Client: A leucine lies exposed on a strand of my target, in a patch it shares with several charged residues. The protein is a bacterial Activator of Hsp90 ATPase homologue 1/2-like C-terminal domain-containing protein, and the binder is a nanobody.

The target sequence is: MAEHAARHQVCVRHTIGAPAAEVFDAWLDANLLAQWMKTRAFTHATAECDAREGGAFEIVMHAPDGAIHHSGQYLTIDRPHKLVFTWRSPATGQRDSLVTVEFFGHAGSTEVVVTHRQLPGQTYESHIDGWGDVLILLAQLLPH

The starting nanobody is: EVQLVESGGGLVQAGGSLRLSCVASGITPLSVFLAWYRQPPGNERDWVATILDDEAFYADSVKGRFTVSRDNAKNTLYLQMNSLEPEDTATYYCWDADYEIWGQGTLVTVSS

A model of the two together, with the target as the first chain:
């Protein structure tokens, strides 16, 4: 009999100096994903995505001592407002979790809110840091 | 042992409705992260719907016609299928994302 502990969620916010549609589209473009979807521990990323509801994606973060695979499935693609996808990695215990990304546009800038649910209880702080890292890179990638 | 058993499939005319059930055993309470998939004859398994707790997501091909729901008291996941079309003919499977298990499937045949 399996026990289910309450799963933590995390919420990370960042304002990016670009229009909501441009910020949104960077989440669905494999070439752009490879440029910003990596945390500080990694030297580069590679990505593949089938950018449709039900489509799969894979993002691999590479370091000199190995690679960490992240995979998932898009569940909602509501351009440019909301993206929902599953997320599976070693940090999620190789189980599906759920990521909701909301985009709030204001006069050429966008507040991005990432909510990540169904995380193992001991990993929520590392996911806060990781999402923070990648959103900073995304902001740098999209010049204003 | 965790098992999922689908039921409620059958033969239905186009425009008709069916309600599929997926009963979980060996777990209490029912997992919060569940999905329905379908495999049309001779084709790959396609995503139909996902439910996380009480939030539901649907493939474009079934939006507005299908509704996924859960009944925790009965340890059951449901798929209400309305306005059925011949293209909905498939074996329907439930998937538990927490335990990574599939059910055995239930066949739905939609005749014109």
């Amino acid at each position: 009999m399996a026990e289910h502990a309450a799963r933590h969620q995390v919420c990370v916010r960042h304002t990016i100096g670009a229009p909501a549609a441009e910020v949104f589209d960077a989440w669905l473009d494999a070439n752009l994903l490879a440029q910003w979807m990596k945390t500080r521990a990694f030297t580069h990323a590679t990505a593949e995505c089938d950018a449709r509801e039900g489509g799969a994606f894979e993002i691999v973060m590479h370091a000199p001592d190995g690679a960490i695979h992240h995979s998932g499935q898009y569940l909602t693609i509501d351009r440019p407002h909301k993206l929902v996808f599953t997320w599976r990695s070693p940090a999620t215990g190789q189980r599906d979790s759920l990521v909701t990304v909301e985009f709030f546009g204001h006069a050429g800038s966008t507040e991005v809110v990432v909510t990540h649910r169904q995380l193992p209880g001991q990993t929520y702080e590392s996911h806060i840091d990781g999402w923070g890292d990648v959103l900073i890179l995304l902001a740098q990638l999209l010049p204003h | 042992e965790v098992q999922l058993v689908e039921s409620g499939g059958g033969l239905v005319q186009a425009g008709g409705s069916l309600r599929l059930s997926c009963v979980a055993s060996g777990i209490t309470p029912l997992s919060v992260f569940l999905a329905w998939y379908r495999q049309p004859p001779g084709n790959e398994r396609d995503w139909v719907a996902t439910i996380l707790d009480d939030e539901a997501f649907y493939a474009d091909s079934v939006k507005g016609r299908f509704t996924v729901s859960r009944d925790n008291a009965k340890n059951t996941l449901y798929l209400q299928m309305n306005s059925l079309e011949p293209e909905d003919t498939a074996t329907y499977y439930c998937w538990d994302a927490d335990y990574e298990i599939w059910g055995q499937g239930t066949l739905v045949t939609v005749s014109s």

How do they meet?

Consultant: That leucine is target L98, covered by binder L52 and F57 from CDR2. Binder W47, T50 and F57 surround target L75, while binder E55, K63 and E100 form salt bridges with target R117, E53 and R88, respectively. Numbering runs sequentially along each chain, without an antibody scheme. Every structure here is a prediction, and every statement about binding is drawn from those predictions, with nothing measured.

Client: What does F33H do? In CDR1, F33 rests against target T86, D96 and S97.

Consultant: Computed binding stays about level, so the parent sequence, meaning the best design so far, is unchanged. H33 touches target D96 and hydrogen bonds to it, but the pose shifts, and binder D98 loses its backbone hydrogen bond to target R95. Gains and losses may cancel.

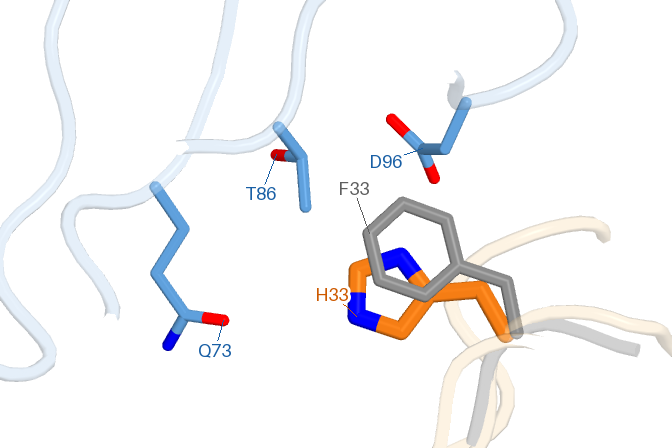
F33H near target Q73, T86 and D96, with the old binder laid onto the new pose, the old side chain gray, the new one orange and target residues blue. Throughout, dashed lines are the polar contacts of just the one model drawn; the text counts only contacts that most of the models share.

Client: And L52F, where the leucine touches target L98 and Q118?

Consultant: Computed binding goes up, and this variant becomes the parent sequence. F52 keeps both contacts and also reaches target R117. The broad ring probably covers this surface more fully than leucine can.

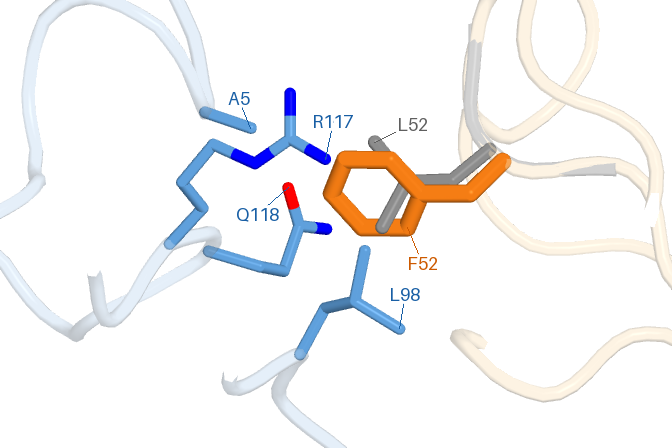
L52F beside target A5, L98, R117 and Q118.

Client: With that ring against target L98, R117 and Q118, what about F52D?

Consultant: The swap is predicted to be very harmful, so F52 stays. D52 forms a salt bridge with target R117, but the packing disappears and the pose moves. Even with another new bridge, from binder D98 to target R7, charge pairing apparently cannot replace the ring.

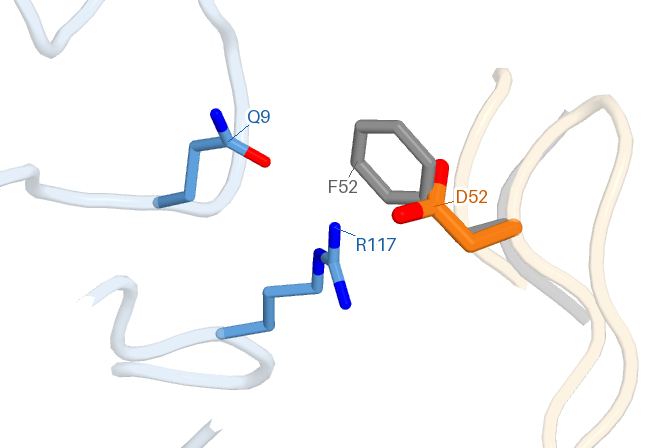
F52D with target Q9 and R117, the old binder superimposed on the new pose.

Client: F33A removes the ring that lies on target T86, D96 and S97. How does it fare?

Consultant: It is expected to help, and joins L52F in the parent sequence. A33 only grazes target D96, but binder D98 now leans on target R95, and binder F52 trades target R117 for D96 and S97. A small residue at 33 may give the neighbouring ring room to settle.

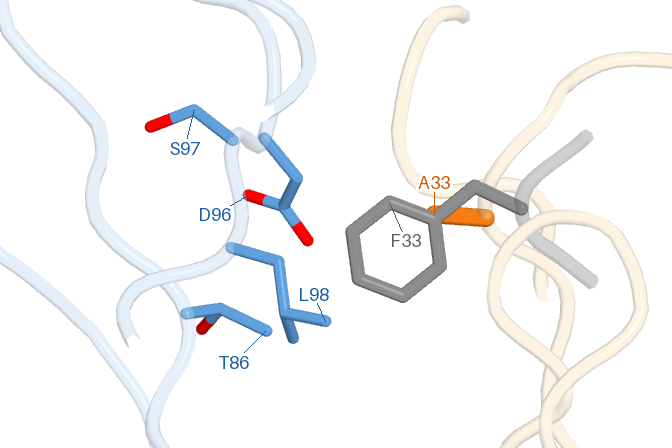
F33A among target T86, D96, S97 and L98.

Client: In CDR3, A97 touches target D96 and makes a backbone hydrogen bond to target R88. What happens with A97V?

Consultant: Computed binding goes down sharply, and alanine is kept. V97 retains both interactions, though binder D98 comes off target R95. The branched side chain may disturb the loop, but the contacts hardly explain so large a drop.

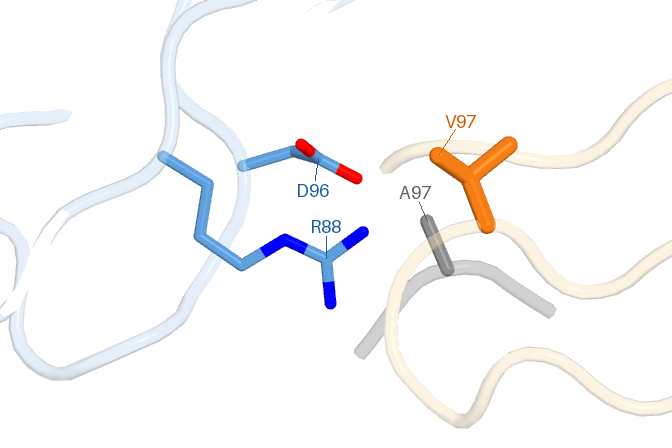
A97V next to target R88 and D96.

Client: What about F52E, now that the ring covers target D96, S97, L98 and Q118?

Consultant: This variant is expected to be a much weaker binder and is dropped. It has no reliable predicted pose, so there are no new contacts to read. Plausibly, a carboxylate suits neither the target's nonpolar L98 nor its acidic D96.

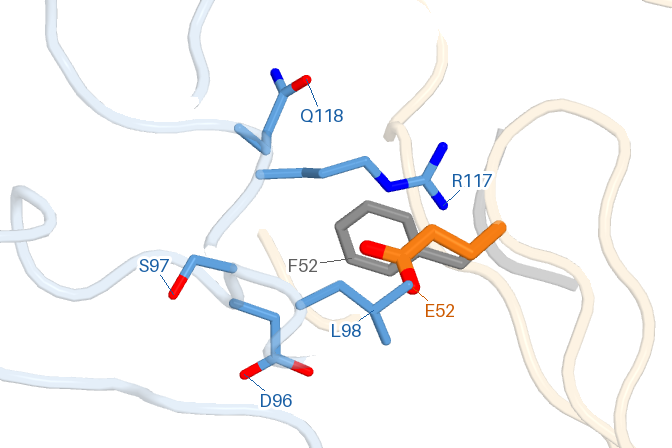
F52E laid onto the earlier design's pose, with target D96, S97, L98, R117 and Q118.

Client: Binder Y58 just brushes target E53. Does Y58K change anything?

Consultant: It is predicted to be harmless but brings no gain, so the parent sequence stands. K58 also only skims target E53, forming no salt bridge. The position is probably too peripheral for an opposite charge to matter.

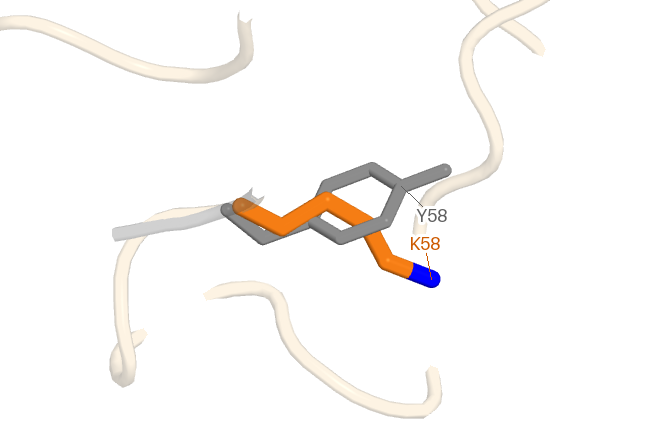
Y58K, with no target residue close enough to be drawn.

Client: How about D98F? The binder's aspartate sits against target R95.

Consultant: That is expected to hurt badly, and D98 remains. F98 still lies against target R95, so the contacts leave the loss unexplained. The ring may be too bulky, or the negative charge may be valuable near that arginine.

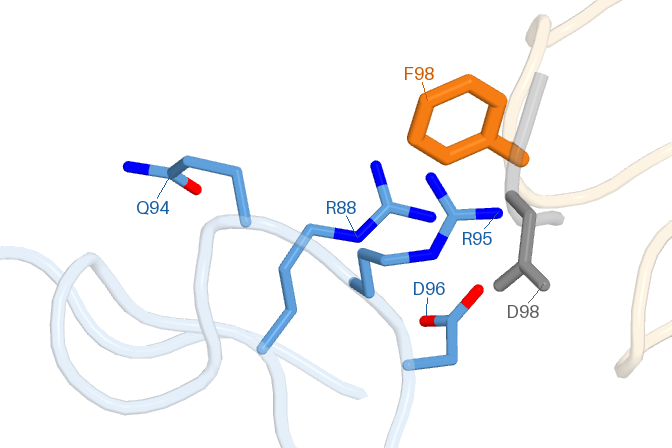
D98F with target R88, Q94, R95 and D96.

Client: And A33Y, where alanine has only a glancing contact with target D96?

Consultant: Computed binding goes down, so A33 is retained. Y33 hydrogen bonds to target Q73 and meets target T86 and D96, while binder D98 loses contact with target R95. Like phenylalanine and histidine, tyrosine may take up space that its neighbours use better.

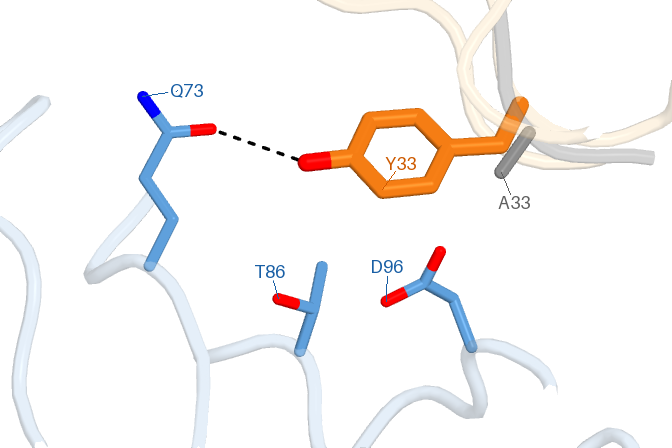
A33Y near target Q73, T86 and D96.

Client: F52T puts a small polar residue where the ring spans target D96, S97, L98 and Q118. What follows?

Consultant: The swap is predicted to be strongly harmful and is not kept. Of those partners, T52 holds only L98. Binder D54 gains a salt bridge to target R117, and binder D98 hydrogen bonds to the backbone of target D96 while nearing its like charge. Lost coverage is the likely cause.

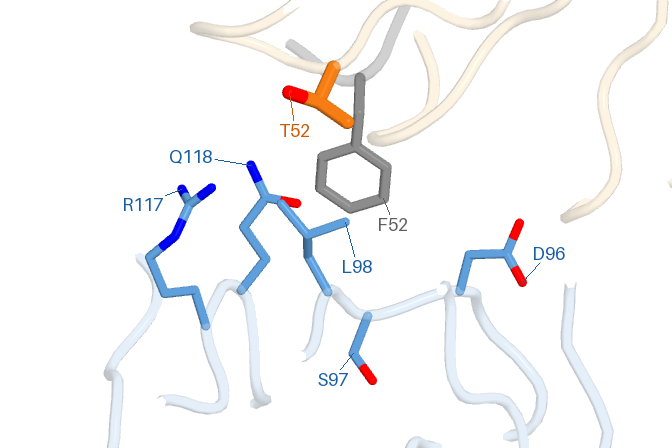
F52T facing target D96, S97, L98, R117 and Q118.

Client: What of Y58H, at the tyrosine that lightly touches target E53?

Consultant: Computed binding hardly moves, and Y58 stays. Histidine makes the same faint contact as tyrosine and lisine's terminal reach allowed, which fits a position on the fringe of the interface.

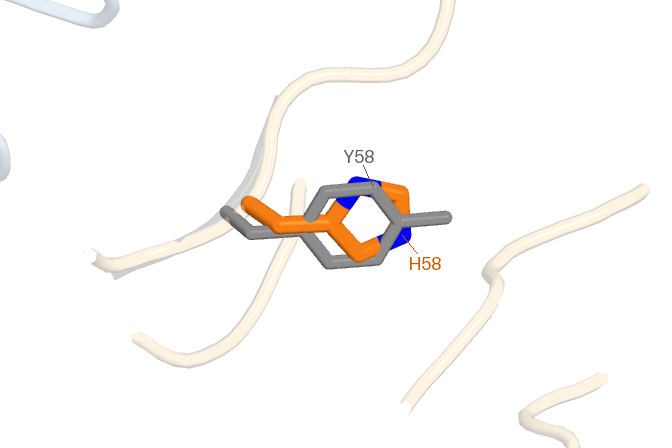
Y58H, with no target residue within drawing distance.

Client: Suppose F52N puts a neutral amide in place of the ring on target D96, S97, L98 and Q118?

Consultant: A far weaker binder is expected, so the parent sequence holds. No trustworthy pose emerges. Since asparagine is uncharged, the trouble with the acidic swaps probably goes beyond charge to the missing nonpolar surface.

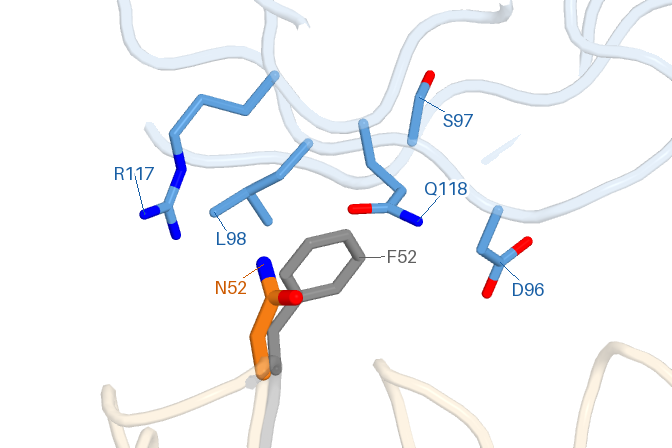
F52N placed on the earlier design's pose, beside target D96, S97, L98, R117 and Q118.

Client: F52L restores the starting leucine, replacing the ring on those same four target residues. What is the result?

Consultant: Computed binding goes down steeply, and F52 is retained. L52 touches target T86, L98 and Q118 but misses D96 and S97. Binder V32 also leaves target Q118, and binder D98 approaches the like charge of target D96. Hydrophobicity alone seems insufficient without the ring's breadth.

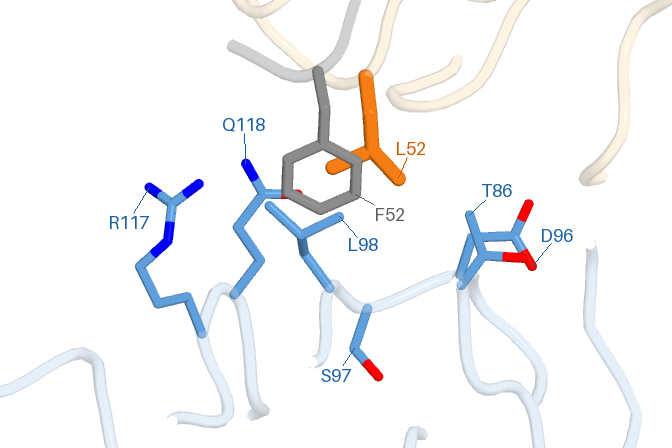
F52L among target T86, D96, S97, L98, R117 and Q118.

Client: Binder E100 forms a salt bridge with target R88. How does E100Y do?

Consultant: It is expected to hurt a great deal, so glutamate stays. Y100 lies against target R88 and hydrogen bonds to it, but carries no charge. That suggests the charge pairing is what counts here.

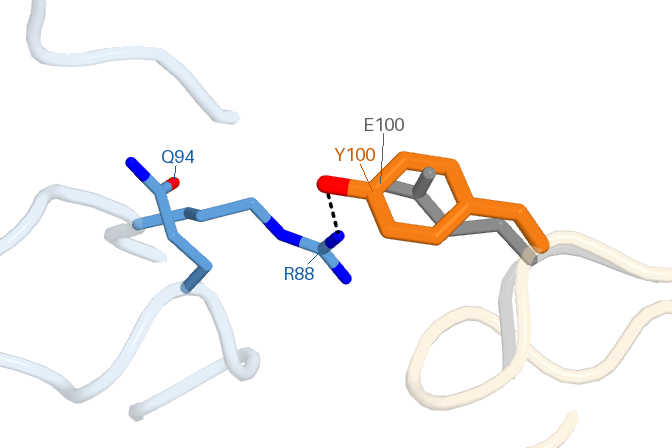
E100Y alongside target R88 and Q94.

Client: And T50F, where threonine rests on target L75?

Consultant: This variant is expected to be a much weaker binder and is set aside. F50 keeps target L75 and adds target T86, while binder D98 parts from target R95. The extra bulk may crowd the interface and displace CDR3.

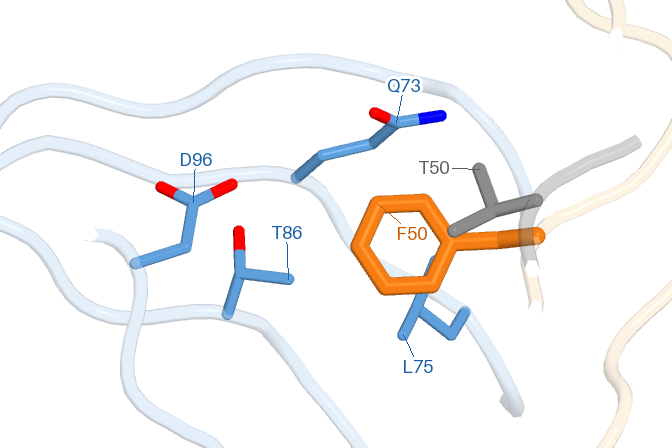
T50F with target Q73, L75, T86 and D96.

Client: F52Y adds a hydroxyl to the ring on target D96, S97, L98 and Q118. What does that do?

Consultant: It is predicted to be harmful, though less so than the other replacements of F52, and is not adopted. Y52 keeps those contacts and hydrogen bonds to the backbone of target D96, but binder V32 loses target Q118. Accommodating the hydroxyl may cost more than the bond returns.

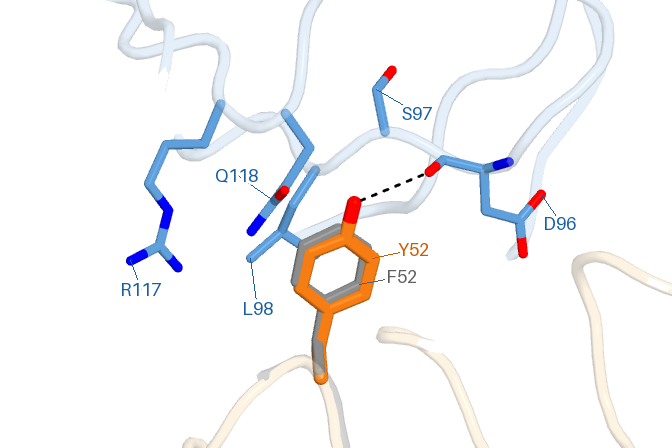
F52Y against target D96, S97, L98, R117 and Q118.

Client: What about E55Q, at the binder's salt bridge to target R117?

Consultant: The swap is predicted to be harmless, with no advantage, so E55 remains. Q55 hydrogen bonds to target R117, and binder D53 takes over the salt bridge. Binder D98 also gains a hydrogen bond to the backbone of target D96. The nearby acid probably compensates for the lost charge.

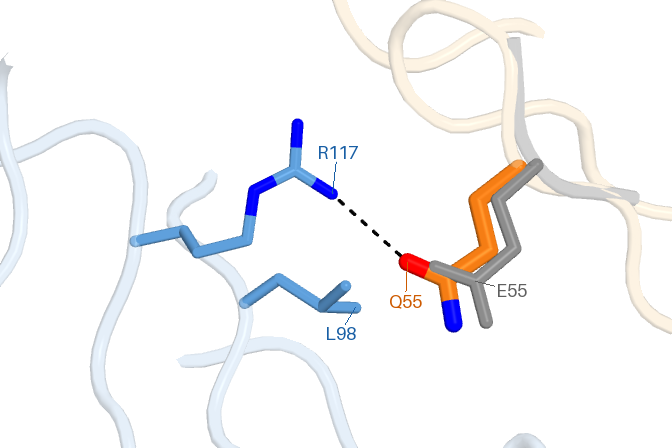
E55Q near target L98 and R117.

Client: And D98S, at the binder aspartate that leans on target R95?

Consultant: Computed binding goes down, and D98 is kept. S98 loses target R95 and only brushes target R88 and D96. Binder T50 and F52 gain contacts with target Q73 and T86, respectively, while binder V32 leaves target Q118. With both a small and a large neutral residue falling short, aspartate's charge or shape probably matters.

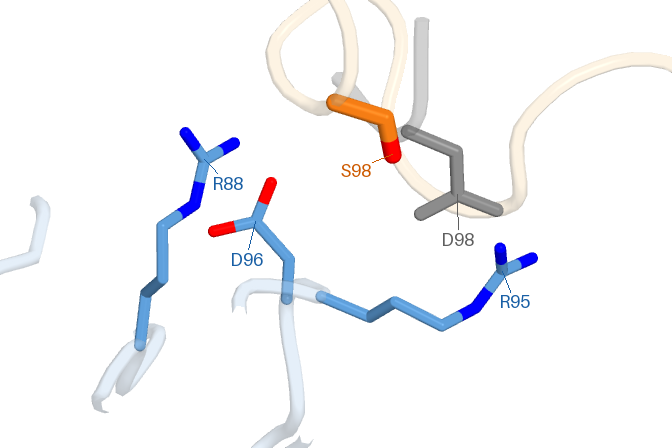
D98S beside target R88, R95 and D96.

Client: Which design comes out best overall?

Consultant: The one carrying L52F and F33A, which is expected to be a far stronger binder than the start and has a confidently predicted interface.

Its sequence is: EVQLVESGGGLVQAGGSLRLSCVASGITPLSVALAWYRQPPGNERDWVATIFDDEAFYADSVKGRFTVSRDNAKNTLYLQMNSLEPEDTATYYCWDADYEIWGQGTLVTVSS

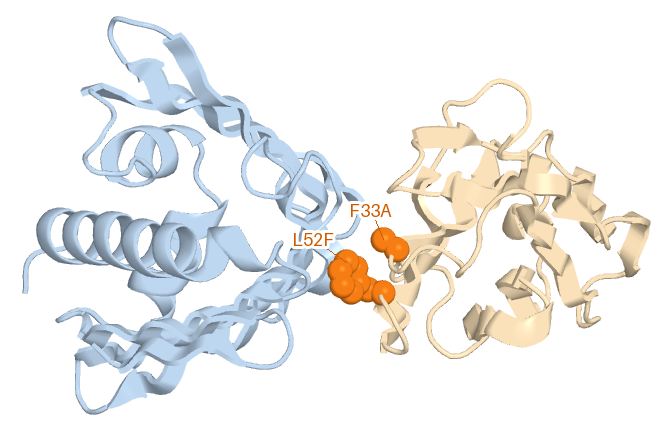
The whole final complex, with the target pale blue, the binder pale orange and the side chains that differ from the start as orange spheres.

Client: So what does this target want from a binder?

Consultant: The predictions favor phenylalanine at binder position 52, spread over target D96, S97, L98 and Q118, with a small alanine at binder position 33. In CDR3 they favor alanine at 97 and acids at 98 and 100, facing target R95 and R88. Around target L75, they prefer threonine to phenylalanine at binder position 50. Binder W47 and F57 also cover that leucine, and binder Y37 and K63 pair with target Q73 and E53, though no swap tests those four.

Binder position 58 tolerates lysine or histidine, and 55 tolerates glutamine. The predictions argue against smaller, polar or acidic residues at 52, added bulk at 33, 50 or 97, and loss of the acid at 98 or 100, even when the replacement offers a new contact.